# Designing an antibody Fv against a Bacteroidota SRPBCC family protein

Target, an SRPBCC family protein from Bacteroidota: MNIETNHQLINANQEEVYNFLMDMNNFKQLFPQDKIDNWESTKENCTMKVKSMGSFGLKRVASTANSLIYLDSYGKTPFKFTLNIFLSEKESNSCETYLVFEGDINPFMKMMIEKPLSDFFNSLVKRLAKIHL

Starting Fv, with heavy chain (HC) and light chain (LC) each numbered sequentially: VH: EVQLVQSGAEVKKPGESLKISCKGSGYISRFARIAWVRQMPGKGLEWMGMIYLVVSVARYSPSFQGQVTISADKSITTAYLQWSSLKASDTAMYYCARQTVKSGWALDYWGQGTLVTVSS VL: DIVMTQTPLSSPVTLGQPASISCRSSQSLLYSDGNNYLSWLQQRPGQPPRLLIYKASTRASGVPDRFSGSGAGTDFTLKISRVEAEDVGVYYCMQNLEEPYTFGGGTKVEIK

Predicted complex (target, then binder):
């Protein structure tokens, strides 16, 4: 199953957005608080319970400075996945950001979770745009 | 169709450097990892490490850490395996293979192999 | 490191007869998603390896249905229901649960 979010314009430069996202403690601000419980995080990973999907976690495994953050599924998850955060500079004070997800999800589960999961990731980029960096 | 095309066979002397290549063509996922696998003559397979192609970051098996360098060229989806100083014991067939989350990180597409012969 | 042990080392079989290859891991390959991260590879003489089975029992694209994988936890089996001449080669199991990824020692399938 593959998901690409809307490409969101952020009112911060590429380096500022990148540095914010490199500390995964900051990810808490990106998630809808009414849909998650049991948040735990470090600079390199986070875990939570997502009300519609169960346990969920992310671990940073690689990055390219200012342009890309490569995340894997982490901890107890209902499926394995990879999540990439792409950043590109649009103007000196703005950054285009989007997420690309690839998950190992059977066809039955895909039917149940694809839209909720797409909405969940799209809300992350929208929330990122609202954060004062 | 995914294809991995490796550079040709090499005959080298101990102490020489070498860099071999693995070029992907067709659909290469932005999430793909390119693994390097050694097969010594008449022996089994050994996972040497892999590279997260899109970010050009390598990870190594402990047995190969510091023995080789894995790198990539992001602009042409080519992965490399490199020795700074070859030993006779480096004589082997070297394969590249793709890993993705969809295949459970199995090695789902393989290059044709590059035979490296290191002899005096 | 997860150690993978294959048996037998060699499996001579008569054409049209079944073959069975065993693989054991030193740790459970079961992940919290309910999948067992074990794959099977075929290496025909003079050729690169080819993926047959992943996640213990899922056939890769283009693999004949005479190949089947089974097992869970630490014990896994590859079966060939009716061996054909093109099935000659060495078969490897591989764990895909955690780095470093590791292979079994291989099982040579031969026609007798």
């Amino acid at each position: 199953m593959n998901i690409e979010t809307n490409h969101q314009l952020i009112n911060a430069n590429q380096e500022e957005v990148y540095n914010f996202l490199m500390d995964m403690n900051n990810f808490k601000q990106l998630f809808p608080q009414d849909k998650i419980d049991n948040w735990e995080s470090t600079k390199e990973n986070c875990t939570m319970k997502v009300k519609s999907m169960g346990s969920f976690g992310l671990k940073r495994v690689a990055s390219t400075a200012n342009s890309l953050i490569y995340l894997d599924s982490y901890g107890k998850t209902p499926f394995k996945f990879t999540l990439n955060i792409f950043l590109s500079e649009k103007e000196s004070n703005s950054c285009e950001t989007y997420l690309v997800f690839e998950g190992d999800i059977n066809p039955f589960m895909k039917m149940m979770i694809e839209k909720p999961l797409s909405d969940f990731f799209n809300s992350l980029v929208k929330r990122l745009a609202k954060i004062h960096l | 169709e995914v294809q991995l095309v490796q550079s040709g066979a090499e005959v080298k002397k101990p102490g020489e450097s070498l860099k071999i290549s693995c070029k992907g063509s067709g659909y290469i996922s932005r999430f793909a990892r390119i693994a390097w696998v050694r097969q010594m003559p008449g022996k089994g397979l050994e996972w040497m490490g892999m590279i997260y192609l899109v970010v050009s970051v390598a990870r190594y098996s402990p047995s190969f850490q510091g023995q080789v360098t894995i790198s990539a060229d992001k602009s042409i989806t080519t992965a490399y395996l490199q020795w700074s100083s070859l030993k006779a014991s480096d004589t082997a067939m070297y394969y590249c293979a793709r890993q993705t989350v969809k295949s459970g990180w199995a090695l789902d597409y393989w290059g044709q192999g590059t035979l490296v012969t290191v002899s005096s | 490191d997860i150690v993978m042990t294959q048996t037998p080392l060699s499996s001579p079989v008569t054409l049209g007869q079944p073959a069975s290859i065993s693989c054991r891991s030193s740790q459970s390959l079961l992940y919290s998603d309910g999948n067992n991260y074990l794959s099977w590879l075929q290496q025909r003489p003079g050729q690169p390896p080819r993926l047959l089975i992943y996640k213990a029992s899922t056939r890769a694209s283009g693999v004949p249905d005479r190949f089947s994988g089974s097992g869970a936890g630490t014990d896994f089996t590859l079966k060939i229901s009716r061996v054909e001449a093109e099935d000659v080669g060495v078969y490897y199991c591989m764990q895909n649960l955690e780095e470093p990824y590791t292979f079994g020692g291989g099982t040579k399938v031969e026609i007798k």

Every structure and outcome described here is predicted by computation, not measured.

## Round 1: HC V55Q and LC Y37Q

HC V55, in CDR-H2, rests against target A62, S63 and L68 and makes a backbone hydrogen bond to T64. LC Y37, in CDR-L1, touches target K80. The double mutant underperforms the starting design in silico and is dropped.

LC Q37 still meets K80, but the pose shifts: HC Q55 moves to target F86, and HC R33 loses its salt bridge to target D72. Glutamine may fit the valine's site poorly, though either mutation could be responsible.

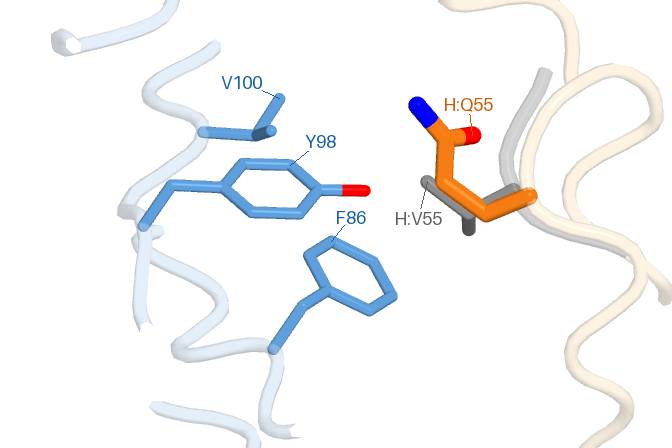
HC V55Q near target F86, Y98 and V100, with the old binder laid onto the new pose (old side chain gray, new orange, target blue). Each close-up shows one of several predicted models, with close polar atoms joined by dashes; the discussion ignores those that don't recur across predictions.

## Round 2: HC Y52F and HC K102L

HC Y52 lies against target V61, A62 and Y70. HC K102, in CDR-H3, forms a salt bridge with target E102 and a hydrogen bond with N2. The modelled interaction gets stronger, and this design becomes the current lead.

HC F52 keeps the same neighbours, while HC L102 touches E102 without either polar bond. Exposed salt bridges often contribute little because water competes for both partners, which may make this one dispensable.

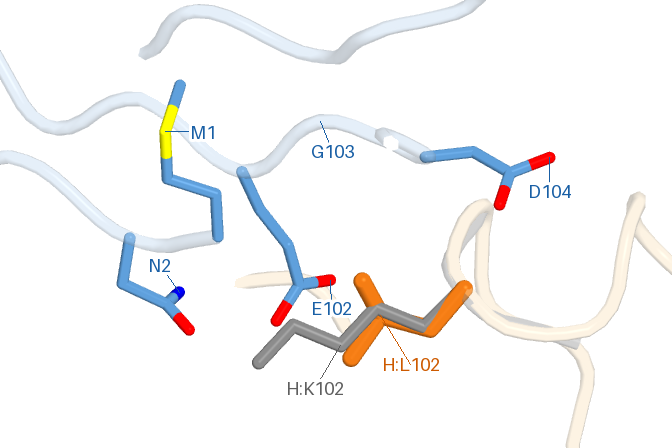
HC K102L beside target M1, N2 and E102.

## Round 3: HC F52D and HC L102Y

HC F52 covers target V61, A62 and Y70, and HC L102 leans on target E102. Replacing both makes the modelled interaction much weaker, so the current lead stands.

HC D52 hydrogen-bonds to Y70 and HC Y102 to E102, but the aspartate leaves V61 and A62, and HC V54 loses target L68 and Y70. The new bonds probably cannot repay the cost of putting a charge on a hydrophobic patch, although the mutations are not separated.

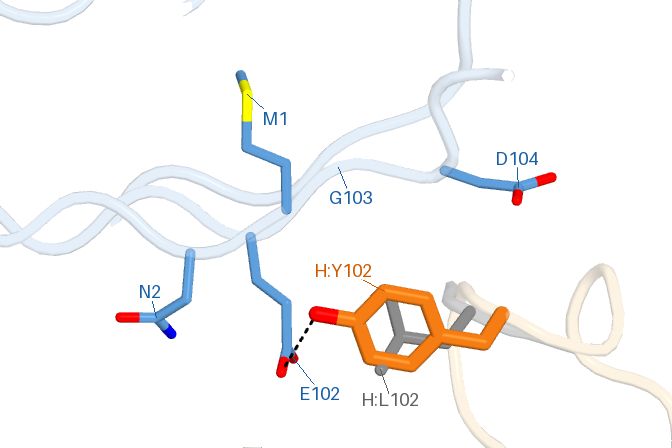
HC L102Y with target N2, E102 and D104.

## Round 4: HC V55A

In the current lead, HC V55 contacts target S63 and L68 and has its backbone hydrogen bond to T64. Alanine outperforms valine in silico and is carried forward.

HC A55 keeps the T64 bond and now touches target Y70, while HC R30 trades contact with target V100 for a hydrogen bond to Y98. A smaller side chain plausibly lets the loop's backbone settle more comfortably against the target strand.

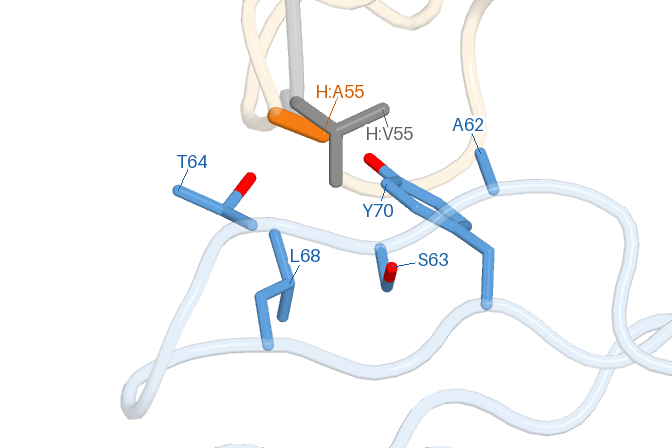
HC V55A among target S63, T64, L68 and Y70.

## Round 5: HC V54L and HC L102W

HC V54 sits against target L68 and F86, and HC L102 against target E102. This pair underperforms the current lead in silico and is not kept.

HC L54 retains both partners. HC W102 leaves E102 for target M1, G103 and D104, and HC R30 loses F86. Tryptophan may be too bulky for the leucine's place, but the larger residue at HC 54 could also contribute.

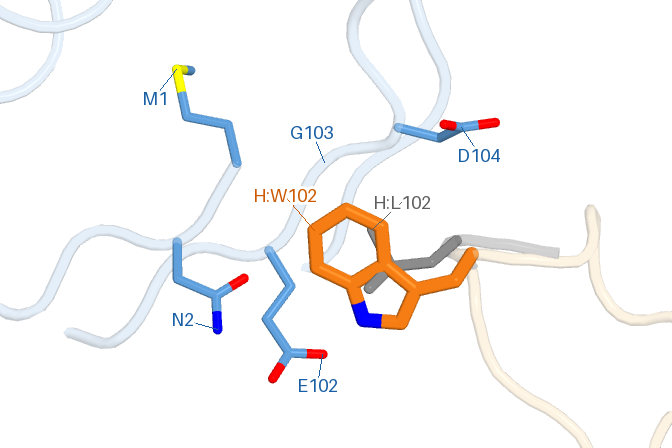
HC L102W near target M1, E102, G103 and D104.

## Round 6: HC A55K

HC A55 touches target Y70 and bonds through its backbone to T64. With lysine here, the modelled interaction gets far weaker, and alanine stays.

HC K55 preserves the bond and lies along target T64 and L68, but HC R30 loses target F86 and Y98. Accommodating a long, charged side chain probably disturbs the neighbouring loop, consistent with a preference for a small residue here.

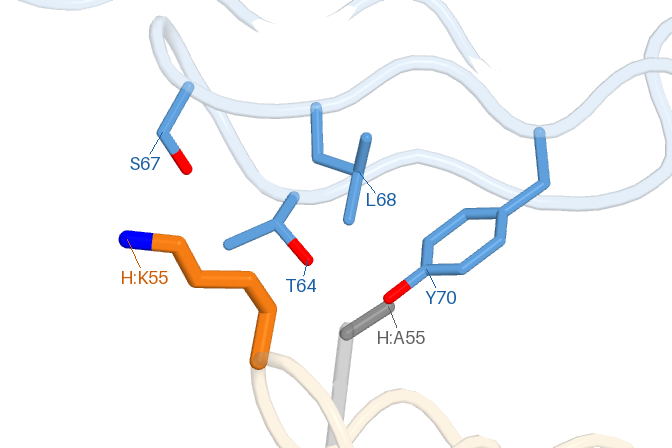
HC A55K beside target T64, S67, L68 and Y70.

## Round 7: HC F52Y

HC F52, resting on target V61, A62 and Y70, regains its original hydroxyl. The modelled interaction is essentially unchanged, and the current lead keeps phenylalanine.

HC Y52 touches the same residues, so the ring seems to matter more than the hydroxyl. This suggests that HC K102L drove the gain in round 2, although the background now also includes HC A55.

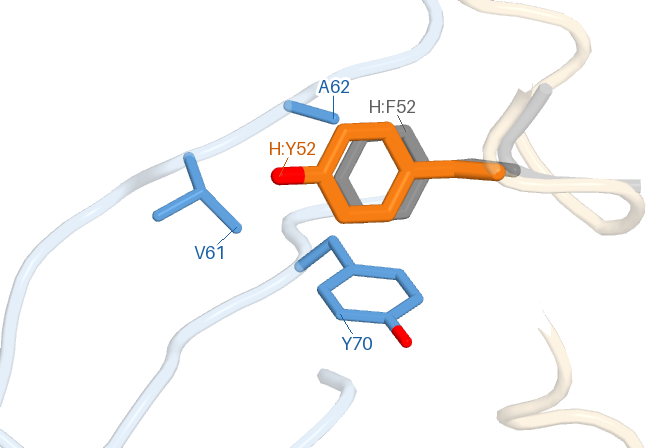
HC F52Y against target V61, A62 and Y70.

## Round 8: HC L107M and LC Y31W

HC L107, in CDR-H3, has no lasting contact with the target. LC Y31, in CDR-L1, hydrogen-bonds to target T77 and the G75 backbone and touches K80. The new design outperforms the current lead in silico and replaces it.

HC M107 also stays off the target. LC W31 exchanges the hydrogen bonds for packing against T77, F79 and K80, while LC S32 picks up the G75 backbone and LC D33 reaches target P78. The broader ring plausibly suits this target loop, though an indirect effect of methionine cannot be excluded.

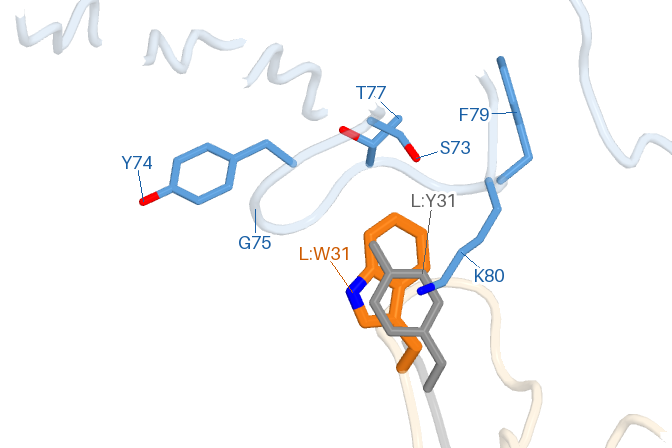
LC Y31W with target G75, T77, F79 and K80.

## Round 9: HC R30E and LC Y37W

HC R30, in CDR-H1, lies against target F86, and LC Y37 against target K80. The mutant underperforms by a wide margin in silico and is discarded.

LC W37 keeps K80, but HC E30 only grazes target Y70, N84 and F86, and HC F31 and HC V54 both lose F86. Arginine can lie favorably over an aromatic ring, whereas glutamate does so poorly, which may account for part of the loss.

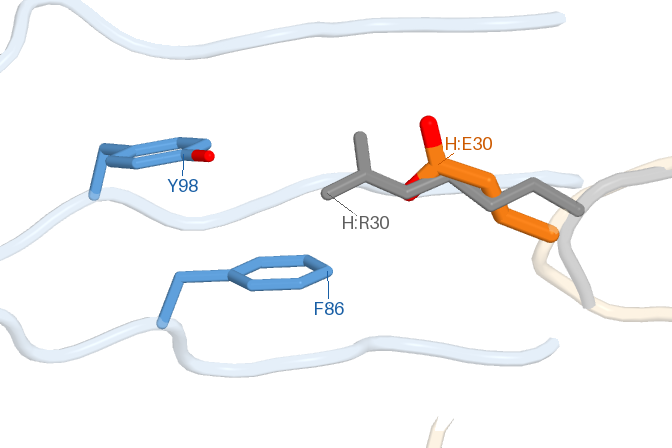
HC R30E near target F86 and Y98.

## Round 10: LC W31R and LC S32R

LC W31 covers target T77, F79 and K80. LC S32 hydrogen-bonds to the target backbone at G75 and T77 and touches K76. The modelled interaction becomes much weaker, so neither arginine is retained.

LC R31 bonds to the backbone of target S73 but brings its positive charge close to K80. LC R32 keeps only the K76 contact. Repulsion from this lysine-bearing loop and loss of the serine's bonds probably both count.

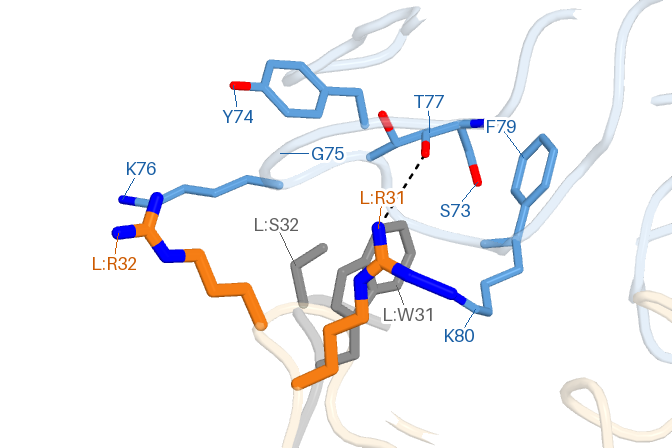
LC W31R and LC S32R beside target S73, K76, T77 and K80.

## Round 11: HC R30P and HC F52Y

HC R30 contacts target F86, while HC F52 contacts target V61, A62 and Y70. In silico, the combination greatly underperforms the current lead and is set aside.

HC P30 makes no persistent contact, and both HC Y52 and HC V54 lose Y70. Since HC F52Y alone is neutral in round 7, proline is the likelier cause: it removes the long side chain and restricts the loop's backbone.

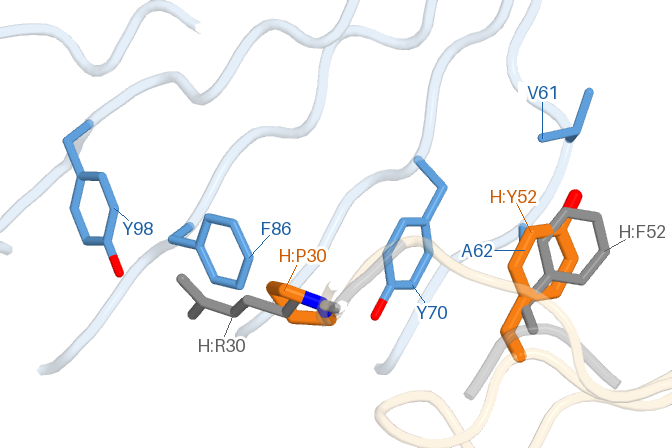
HC F52Y and HC R30P with target V61, A62, Y70 and F86.

## Round 12: HC R30F and LC L97Y

HC R30 leans on target F86, and LC L97, in CDR-L3, just brushes target K80. These mutations leave the modelled interaction far weaker, and both are dropped.

LC Y97 remains marginal, and HC F30 only skims target Y70 and N84. HC F31 loses F86 while gaining target T82 and F101. An aromatic ring apparently does not reproduce the arginine's fit, though the LC mutation may share the blame.

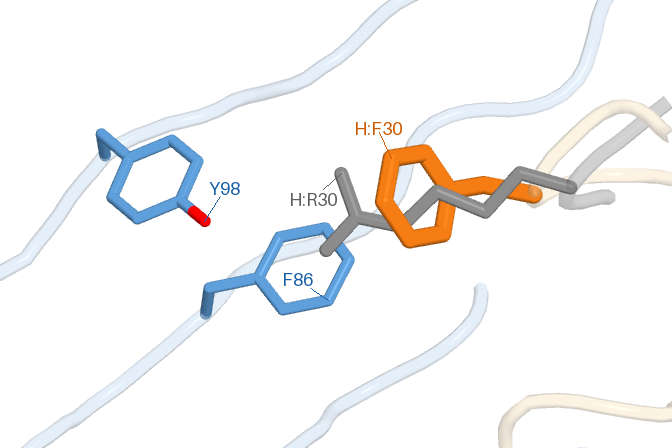
HC R30F beside target F86 and Y98.

## Round 13: HC V101I and LC S32E

HC V101, in CDR-H3, nestles among target K80, F81, T82 and E102. LC S32 bonds to the target backbone at G75 and T77. The variant underperforms in silico, leaving the current lead in place.

HC I101 loses T82, and HC S29 and HC L102 both let go of E102. LC E32 touches target K76 without the backbone bonds. Either crowding by isoleucine or the missing serine hydroxyl could explain the result.

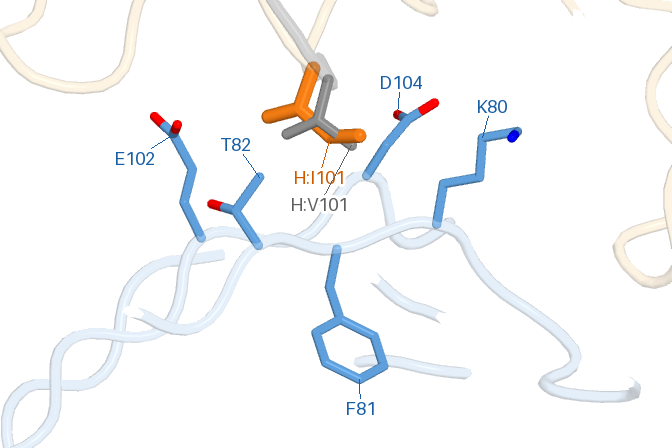
HC V101I among target K80, F81, T82 and E102.

## Round 14: HC A55V and LC W31Y

Both positions return to their starting residues. Beforehand, HC A55 has its backbone bond to target T64, and LC W31 lies on target T77, F79 and K80. The modelled interaction gets much weaker, and the reversions are rejected.

HC V55 touches target S63 and L68 but lacks the T64 bond. LC Y31 recovers its bonds to target G75 and T77 but loses F79, while LC S32 loses G75. This agrees with rounds 4 and 8, without showing how much each position contributes.

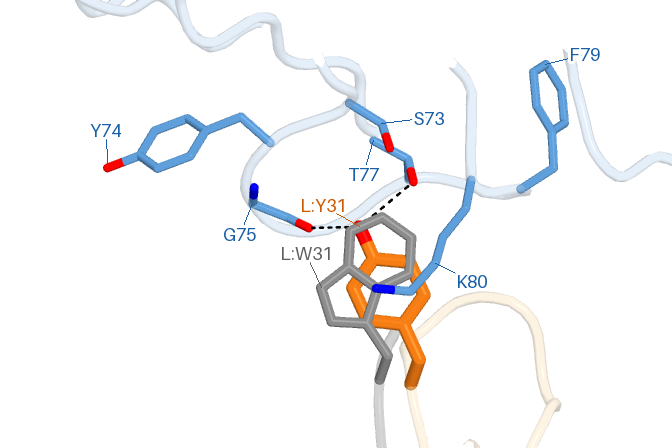
LC W31Y near target G75, T77, F79 and K80.

## Round 15: HC R59L and LC S32I

Both original residues hydrogen-bond to the target backbone: HC R59, in CDR-H2, at V61, and LC S32 at G75 and T77. The pair underperforms heavily in silico and is not adopted.

HC L59 has no stable contact, LC I32 touches only target K76, and LC W31 loses T77. Hydrocarbon side chains cannot replace those hydrogen bonds, which is the likely reason.

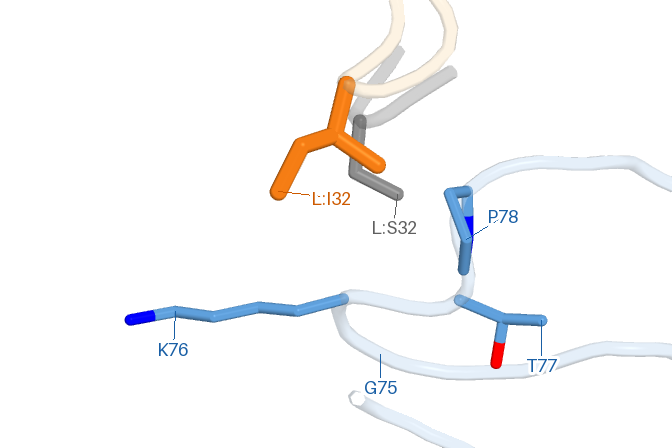
LC S32I beside target G75, K76, T77 and P78.

## The final design

The best design overall comes from round 8: VH: EVQLVQSGAEVKKPGESLKISCKGSGYISRFARIAWVRQMPGKGLEWMGMIFLVASVARYSPSFQGQVTISADKSITTAYLQWSSLKASDTAMYYCARQTVLSGWAMDYWGQGTLVTVSS VL: DIVMTQTPLSSPVTLGQPASISCRSSQSLLWSDGNNYLSWLQQRPGQPPRLLIYKASTRASGVPDRFSGSGAGTDFTLKISRVEAEDVGVYYCMQNLEEPYTFGGGTKVEIK

It carries HC Y52F, HC V55A, HC K102L, HC L107M and LC Y31W. It far outperforms the starting design in silico, and its interface is predicted with confidence.

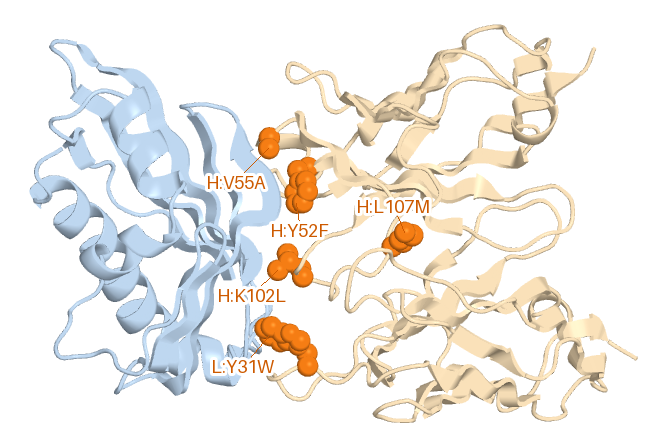
The final complex, with the target pale blue, the binder pale orange and side chains that differ from the start as orange spheres.

## What this target wants from a binder

On the target strands bearing V61, A62, L68, Y70 and F86, the predictions favor hydrophobic packing, with phenylalanine or tyrosine at HC 52 and valine at HC 54. They prefer a small alanine at HC 55, whose backbone bonds to target T64. Arginine appears favored at HC 30, beside target F86, although its replacements all come with a second mutation. Near target E102, the best model uses medium-sized aliphatic residues, HC V101 and HC L102.

Along the target loop from G75 to K80, the predictions favor a broad aromatic ring at LC 31 and a small hydrogen-bonding serine at LC 32. The best model also retains LC Y37 on target K80 and HC R59 at the target V61 backbone. HC F31 packing and the salt bridges from HC R33 to target D72 and LC K55 to target D104 are present too, but no mutation tests them.

The predictions disfavor lysine at HC 55. With less certainty, because the mutations are paired, they also argue against aspartate at HC 52, large aromatics at HC 102, positive charges facing target K76 and K80, and replacing side chains that hydrogen-bond to the target's backbone.